The target is a C39 family peptidase from Eubacteriales.

Target sequence: MLDSVCGPLTYYNQSDARWGSFLYGGKDPLSTYGCGPTVMAMVVTSLTGNQVLPPDMAAWAAENKSWAPGQGSYHRLILDSALAYGLTAAPVKDYTVQGLADALNSGHLVVALMKKGHFTQNGHFIILTRFTEGGMIKIADANQYDNSLIDWDPSLILKELNYHASNGGPLWMIGPPS

Starting minibinder sequence: MEREFVIVEWKGKDYVVEVTIGPKDANDLTIQGAWLEEDPSIRLSDEEVEEVANDPDFIDDLKSQLFTP

Computed backbone of the complex, before any changes:
Amino acid sequence: MLDSVCGPLTYYNQSDARWGSFLYGGKDPLSTYGCGPTVMAMVVTSLTGNQVLPPDMAAWAAENKSWAPGQGSYHRLILDSALAYGLTAAPVKDYTVQGLADALNSGHLVVALMKKGHFTQNGHFIILTRFTEGGMIKIADANQYDNSLIDWDPSLILKELNYHASNGGPLWMIGPPS
Amino acid sequence: MEREFVIVEWKGKDYVVEVTIGPKDANDLTIQGAWLEEDPSIRLSDEEVEEVANDPDFIDDLKSQLFTP
């Protein structure tokens, strides 16, 4: 469990022995291609209180045109899965520290798509969970748990976003059911 | 076959790129055409489409806008 502005966040690692070898789309191991389904499984479980595991979300994604064979997930996964599970979801278009704060402090988790940098070499979804009292930001990282223990500079997060993300990215705010 | 539209910067300008994606392998993609975002009447020529389709940096950027591993 990690702390967030929405209360406790259930943590899943995409390489967990329980599901890391599960085949996304029947083909692609979650440990390598599963950051999208794992992130959205964490978001849905934490905001609804109903357990959704990474394989459950991966099965949903494959059945709902969100699995990209050999490439992981289409970016449509974020909004489409959130809405399908009854959550509120919308793009965050204010790419400033204040924009992140407004999204989080209005009762949302924020899914961020990162480009090559501190979090990834080839693209990665993370969850922004809260600001610290010192003005740093906390995350949930489905691939590298230890990144969830670090206080990150929110300006670094903004610098490393994939601003060319599709389907409302690179920042999506997701809230509990209305 | 999935049809997608993404915006990719090329030679300092943003283009809307129409691409089709293979149903069994997302690396199986074909650029169908592209046009300038700010003026859609300006389109890449057939020669320019072939050029970007063979440009590994363009293709990597295009993939990064559609998929995340």

All structures and binding effects here come from computation, and none has been measured.

The first variant makes two edits to the starting design, which is the initial baseline: A26K and T68L. The binder's loop residue A26 rests against the target's A68, P69 and Q71, with a backbone hydrogen bond to P69. Near the binder's C-terminus, T68 hydrogen-bonds to the target's S73 and H75 and nestles against L113, G123, H124 and F125. Predicted binding is greatly weakened relative to the baseline. The model finds no reliable placement for this variant, so there are no new contacts to read. Both sites may be too tight for larger side chains, and leucine lacks threonine's hydroxyl, but either edit could be responsible.

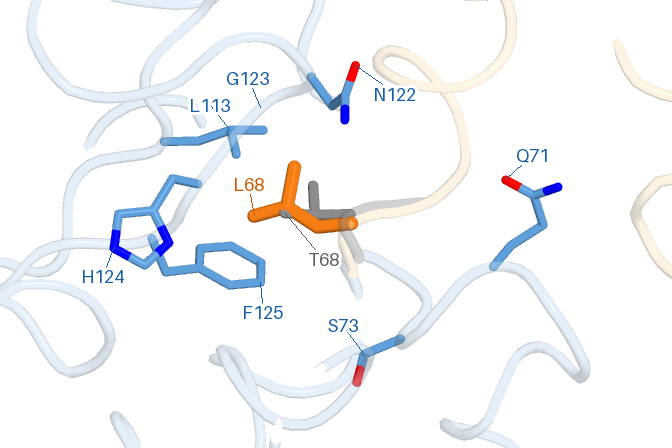
T68L among the target's S73, L113, G123, H124 and F125, with the old side chain in gray, the new one in orange and target residues in blue. Each close-up shows one of several predicted models, with close polar atoms joined by dashes; the discussion ignores those that don't recur across predictions.

N27G removes a binder loop side chain that lies against the target's Q71 and hydrogen-bonds to it. The binder bearing N27G is predicted to stick about as well as the baseline, and the edit is not kept. Glycine only grazes the target's P69 and Q71, and binder A26 stops packing against P69. Binder D25 picks up a hydrogen bond to Q71, which may offset these losses.

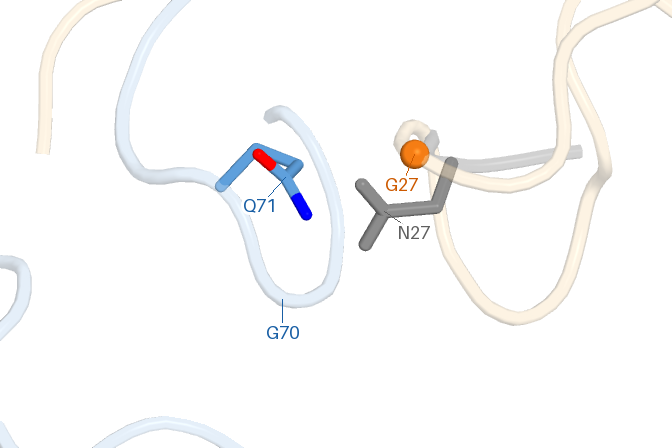
N27G beside the target's G70 and Q71.

G22N adds a side chain at a binder loop position with no lasting contact with the target. From what the model says, G22N likely enhances binding, and this variant becomes the baseline. The asparagine makes no lasting contact either, so the contacts do not explain the gain. One possibility is that replacing a flexible glycine steadies the loop leading to A26.

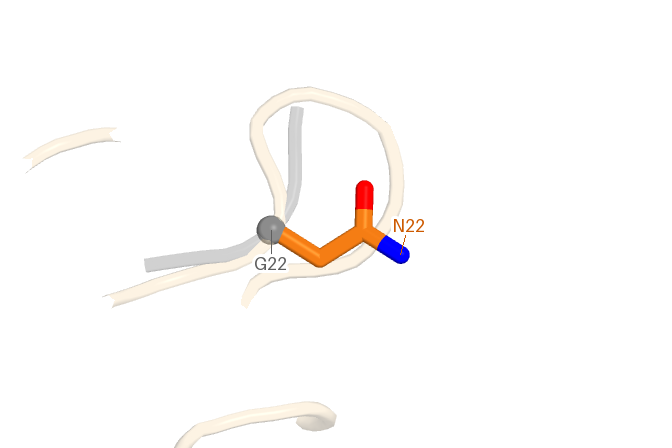
G22N, with no target residue near enough to draw.

The next variant combines N27G with Q65G. In the current baseline, binder N27 hydrogen-bonds to the target's G70 backbone and to Q71. Q65, in the binder's second helix, leans on the target's H164 and makes backbone hydrogen bonds to H75 and S166. Predicted binding is greatly improved, and both edits join G22N in the baseline.

G27 just brushes the target's P69 and Q71. G65 gives up the H164 contact but keeps the bonds to H75 and S166, and pairs backbone to backbone with S166. Removing the side chain may let the end of the helix settle more closely against the target. N27G alone made little difference earlier, but Q65G is not tested alone, so the gain belongs to the pair.

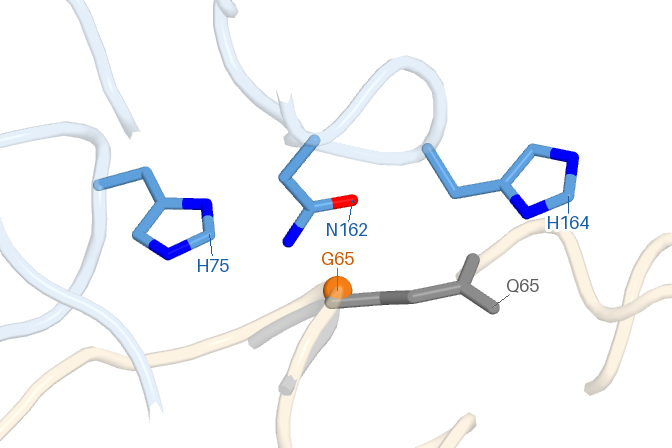
Q65G near the target's H75, N162 and H164.

E9K reverses a charge on the binder's first strand, where E9 grazes the target's H164. It comes with G27A, at the loop glycine that brushes the target's P69 and Q71. The binder bearing both is expected to hold about as well as the baseline, which stays. K9 has no stable contact, A27 rests on Q71, and binder D61 now meets H164. These peripheral changes seem to matter little, or else cancel.

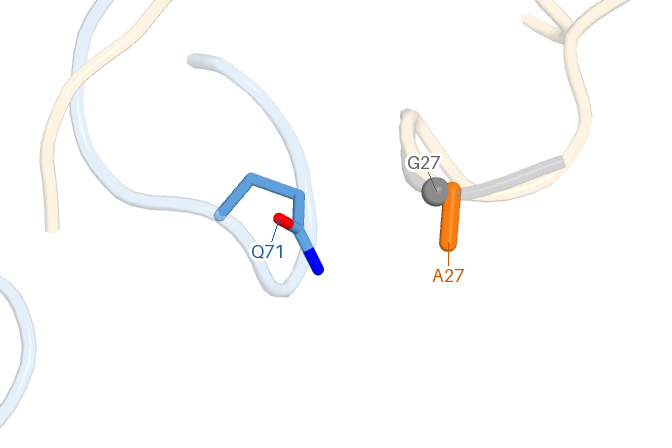
G27A next to the target's Q71.

I7F and A26V both add hydrophobic bulk. I7, on the binder's first strand, barely reaches the target's H164, while binder A26 sits against the target's A68, P69 and Q71. According to the model, the pair likely diminishes binding sharply.

F7 packs against H164 and gains a backbone hydrogen bond to it. V26 keeps the same neighbors but loses the backbone bond to P69, and binder E4 and I21 both come away from the target's Y74. A branched valine may hold the loop off the surface, or the phenylalanine may tilt the binder. The variant cannot separate the two.

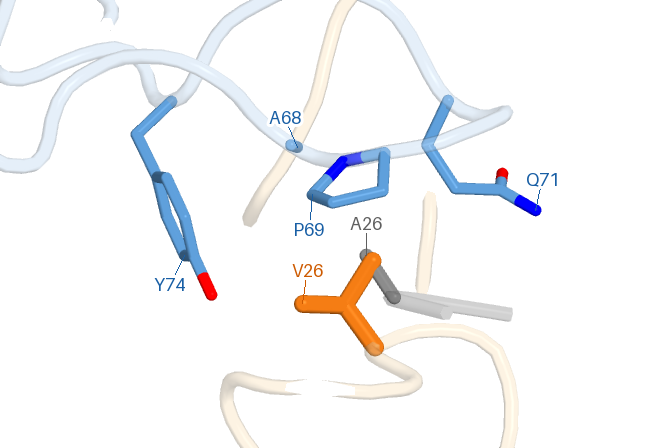
A26V with the target's A68, P69, Q71 and Y74.

L66Q puts a polar side chain at the end of the binder's second helix, where L66 makes a backbone-to-backbone hydrogen bond with the target's H75. Computed binding is much weaker than the baseline's. Q66 retains that bond, but binder E4 no longer packs against the target's Y74. Since leucine meets the target through its backbone, its side chain probably matters indirectly, perhaps by holding the helix in place against the rest of the binder.

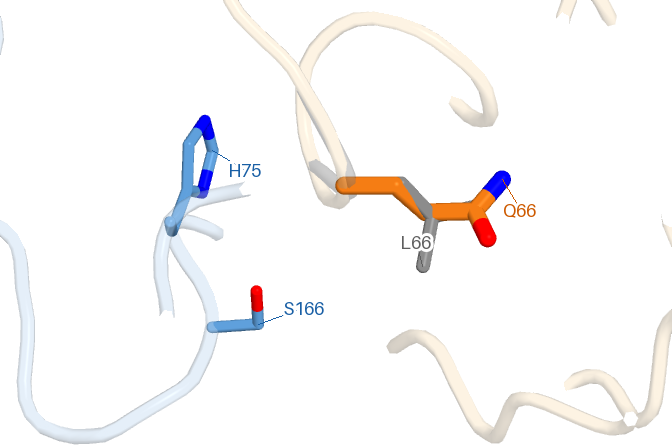
L66Q near the target's H75 and S166.

E2T changes the start of the binder's first strand, where E2 makes glancing contact with the target's Y74. The binder bearing E2T is predicted to stick about as well as the baseline, and the edit is set aside. T2 has no regular contact with the target, which suggests that the glutamate's touch contributes little.

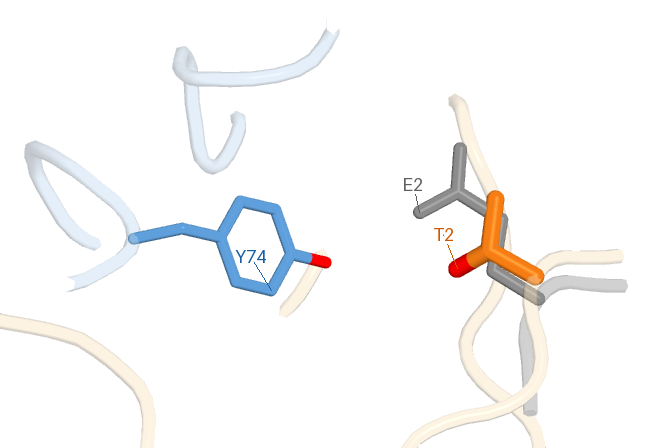
E2T and the target's Y74.

E4L is paired with G27R. E4, on the binder's first strand, lies against the target's Y74 and forms a salt bridge with R76, while binder G27 skims the target's P69 and Q71. The model indicates that these edits likely reduce binding a great deal. L4 keeps the Y74 contact but cannot form the salt bridge. R27 still only skims the surface, and binder I7 now packs against the target's H164. The lost charge pair, an arginine that ill suits the loop, or both could account for the drop.

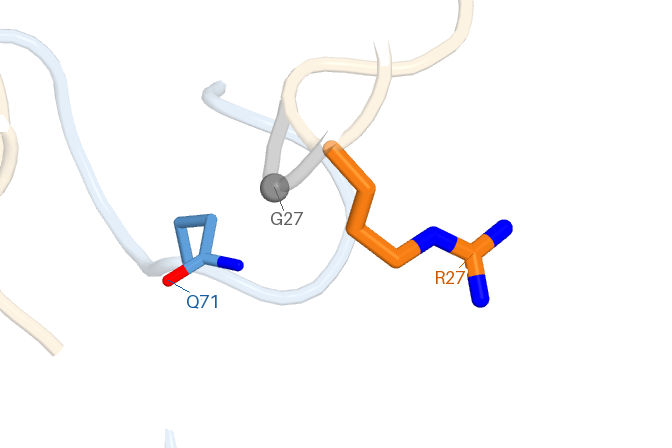
G27R beside the target's Q71.

E4V replaces the same binder glutamate, the partner of the target's Y74 and R76. It comes with E37A, in a binder loop that has no lasting target contact at that position. Predicted binding is weakened relative to the baseline. Neither new residue holds a contact with the target. Valine is short and uncharged, so losing both Y74 and R76 is the likelier cause, although E37A is not ruled out.

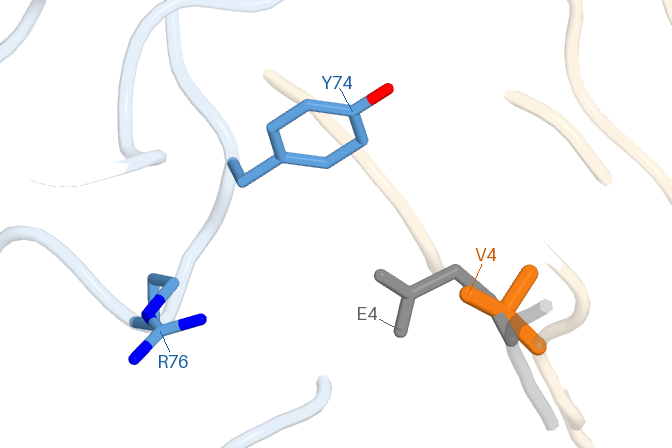
E4V with the target's Y74 and R76.

I7P and E9N alter two residues of the binder's first strand, each of which lightly touches the target's H164. The binder bearing them is expected to stick less well than the baseline. Both light contacts disappear, and binder E4 stops packing against the target's Y74. Proline lacks the backbone NH used in strand pairing and may distort the strand that carries E4, though its effect cannot be separated from that of E9N.

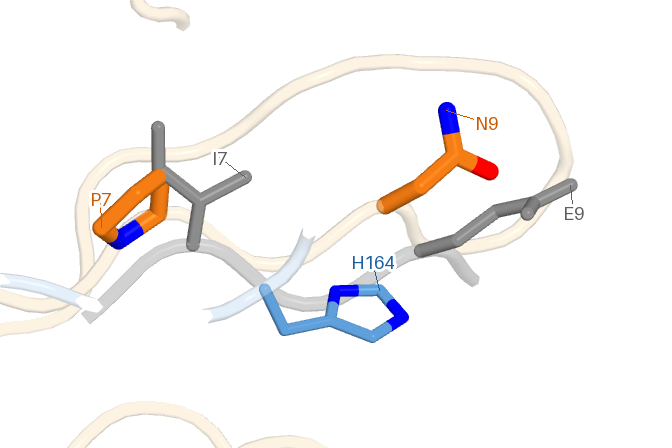
I7P and E9N near the target's H164.

E4F puts an aromatic ring in place of the binder glutamate that meets the target's Y74 and R76. Alongside it, E37D shortens a binder loop residue with no regular target contact. From what the model says, the pair likely has little effect on binding, and the baseline stays.

F4 packs against Y74 without a salt bridge, and D37 remains out of contact. Packing between two aromatic rings may make up for the lost charge pair. The salt bridge therefore looks replaceable, although the leucine variant, which also carried G27R, suggests that touching Y74 is not enough in itself.

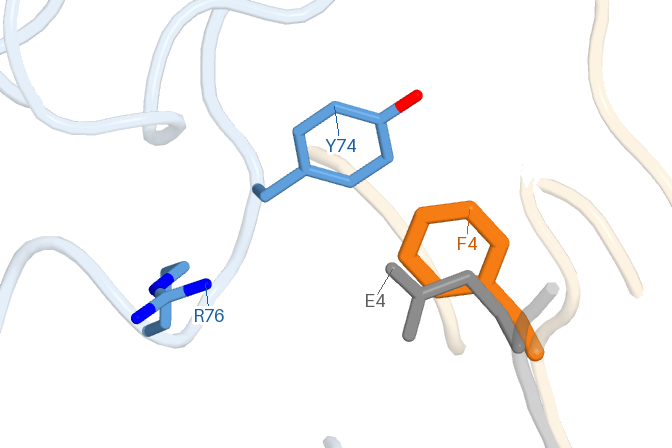
E4F with the target's Y74 and R76.

E2L and L66F come next. Binder E2 grazes the target's Y74, and binder L66 bonds through its backbone to the target's H75. Predicted binding falls far below the baseline's. L2 still grazes Y74 and F66 keeps the backbone bond, but binder E4 loses both Y74 and its salt bridge to the target's R76, and binder I21 also leaves Y74. The edits appear to displace the binder's strands from this patch.

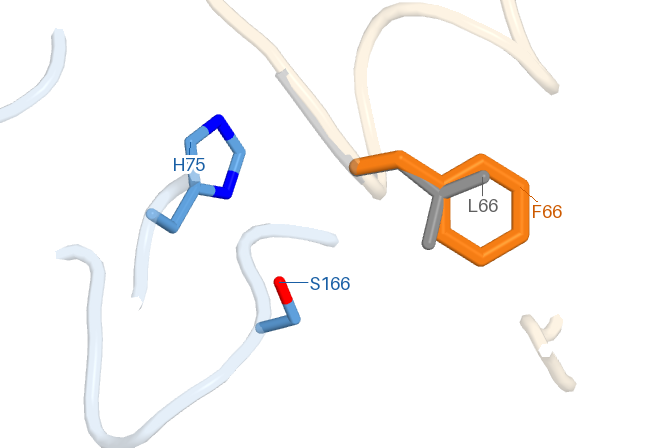
L66F, from the variant that also carries E2L, near the target's H75 and S166.

L66F is then made alone, again replacing the binder leucine whose backbone bonds to the target's H75. The binder bearing L66F is predicted to stick worse than the baseline. The backbone bond survives, as does the salt bridge to the target's R76, but binder E4 and I21 again lose the target's Y74. L66F is thus costly by itself, and E2L seems to deepen the loss when added to it. With both glutamine and phenylalanine faring poorly, the position probably needs leucine's shape as well as its hydrophobicity.

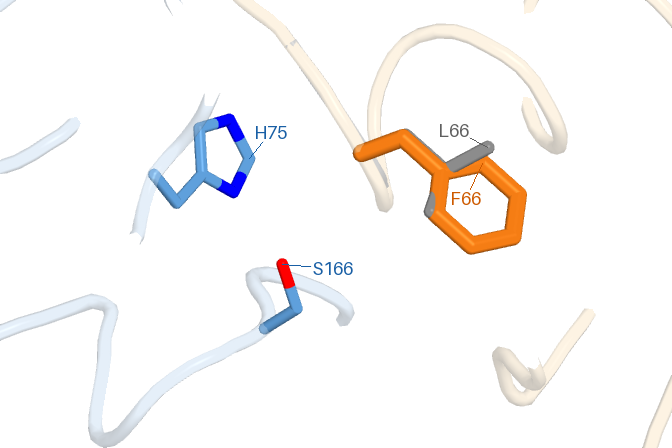
L66F as a single edit, near the target's H75 and S166.

E18D shortens an acidic side chain on the binder's second strand that makes no stable contact with the target. By the model's account, E18D likely leaves binding about where it is, and it is not adopted. D18 is also out of contact, and keeping the same charge away from the interface would be expected to change little.

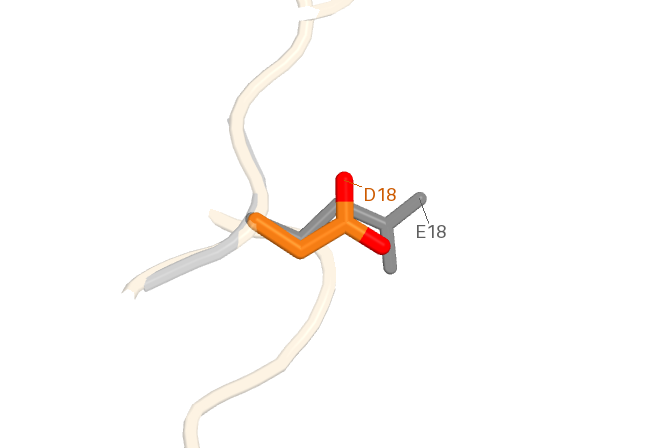
E18D, with no target residue close enough to show.

D14Q removes a charge from the binder's second strand, where D14 just reaches the target's H164. Computed binding is essentially unchanged, so the baseline stands. Q14 has no lasting contact, while binder D61 comes to rest against H164. One peripheral contact appears to be traded for another.

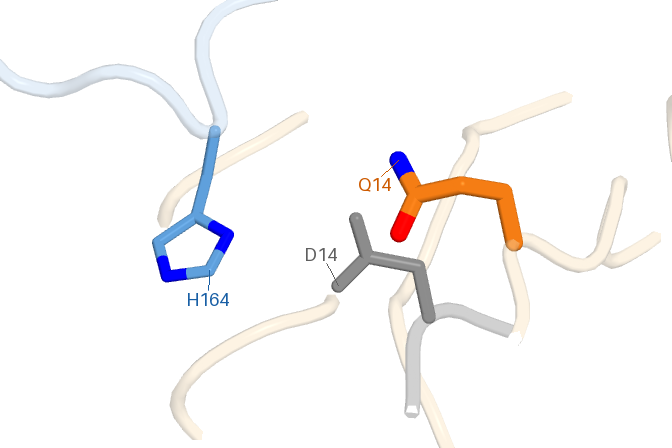
D14Q near the target's H164.

E2A and E4I remove two acidic side chains from the binder's first strand. E2 brushes the target's Y74, while E4 packs against it and pairs with the target's R76. The binder bearing both edits is predicted to hold less well than the baseline. A2 loses contact, and I4 only grazes Y74, with no salt bridge. As with valine, a side chain branched close to the backbone may cover the tyrosine poorly, though E2A could share in the loss.

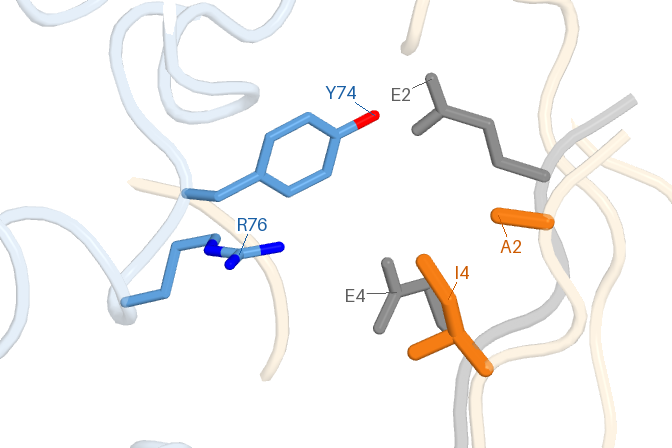
E4I and E2A with the target's Y74 and R76.

D25E lengthens a binder loop side chain that lightly touches the target's P69. The model suggests that D25E likely has no appreciable effect on binding, and it is not carried forward. E25 reaches the target's Q71 and hydrogen-bonds to it. An exposed hydrogen bond competes with water, which may explain why it adds so little.

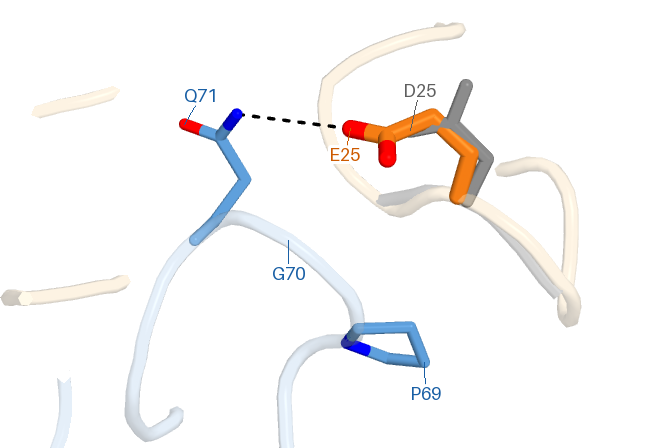
D25E beside the target's P69, G70 and Q71.

The best design overall carries G22N, N27G and Q65G. It is predicted to bind far better than the starting design, and its interface is modelled with confidence.

Final sequence: MEREFVIVEWKGKDYVVEVTINPKDAGDLTIQGAWLEEDPSIRLSDEEVEEVANDPDFIDDLKSGLFTP

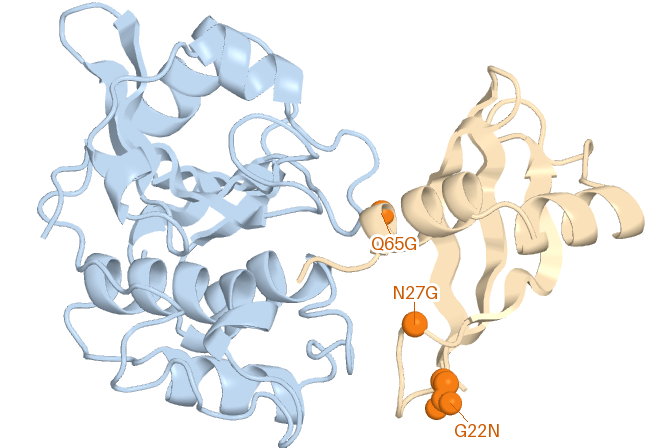
The final complex, with the target in pale blue, the binder in pale orange and side chains that differ from the start as orange spheres.

The predictions favor a binder whose C-terminal segment meets this target largely through backbone hydrogen bonds: S64 to the target's N162, G65 to H75 and S166, L66 to H75, and T68 to S73. Binder F67 lays its ring against the target's A68, Q71 and Y74, while binder T68 also bonds to H75 and fits against L113, G123, H124 and F125. Leucine is preferred at binder position 66. Glycines at 27 and 65 are favored as a pair, and asparagine at 22 helps without a direct contact.

Binder A26 is best left small, with its backbone bonded to the target's P69, although the evidence comes only from paired edits. The target's Y74 should stay covered by binder I21 and position 4, since every variant that loses this packing is predicted to bind worse. Position 4 suits glutamate, which also pairs with the target's R76, and appears to tolerate phenylalanine.

The predictions argue against glutamine or phenylalanine at binder position 66. Less certainly, they disfavor aliphatic residues at 4, proline or phenylalanine at 7, arginine at 27, and larger side chains at 26 or 68. Extra contacts with the target's Q71 or H164 bring no predicted gain in these variants.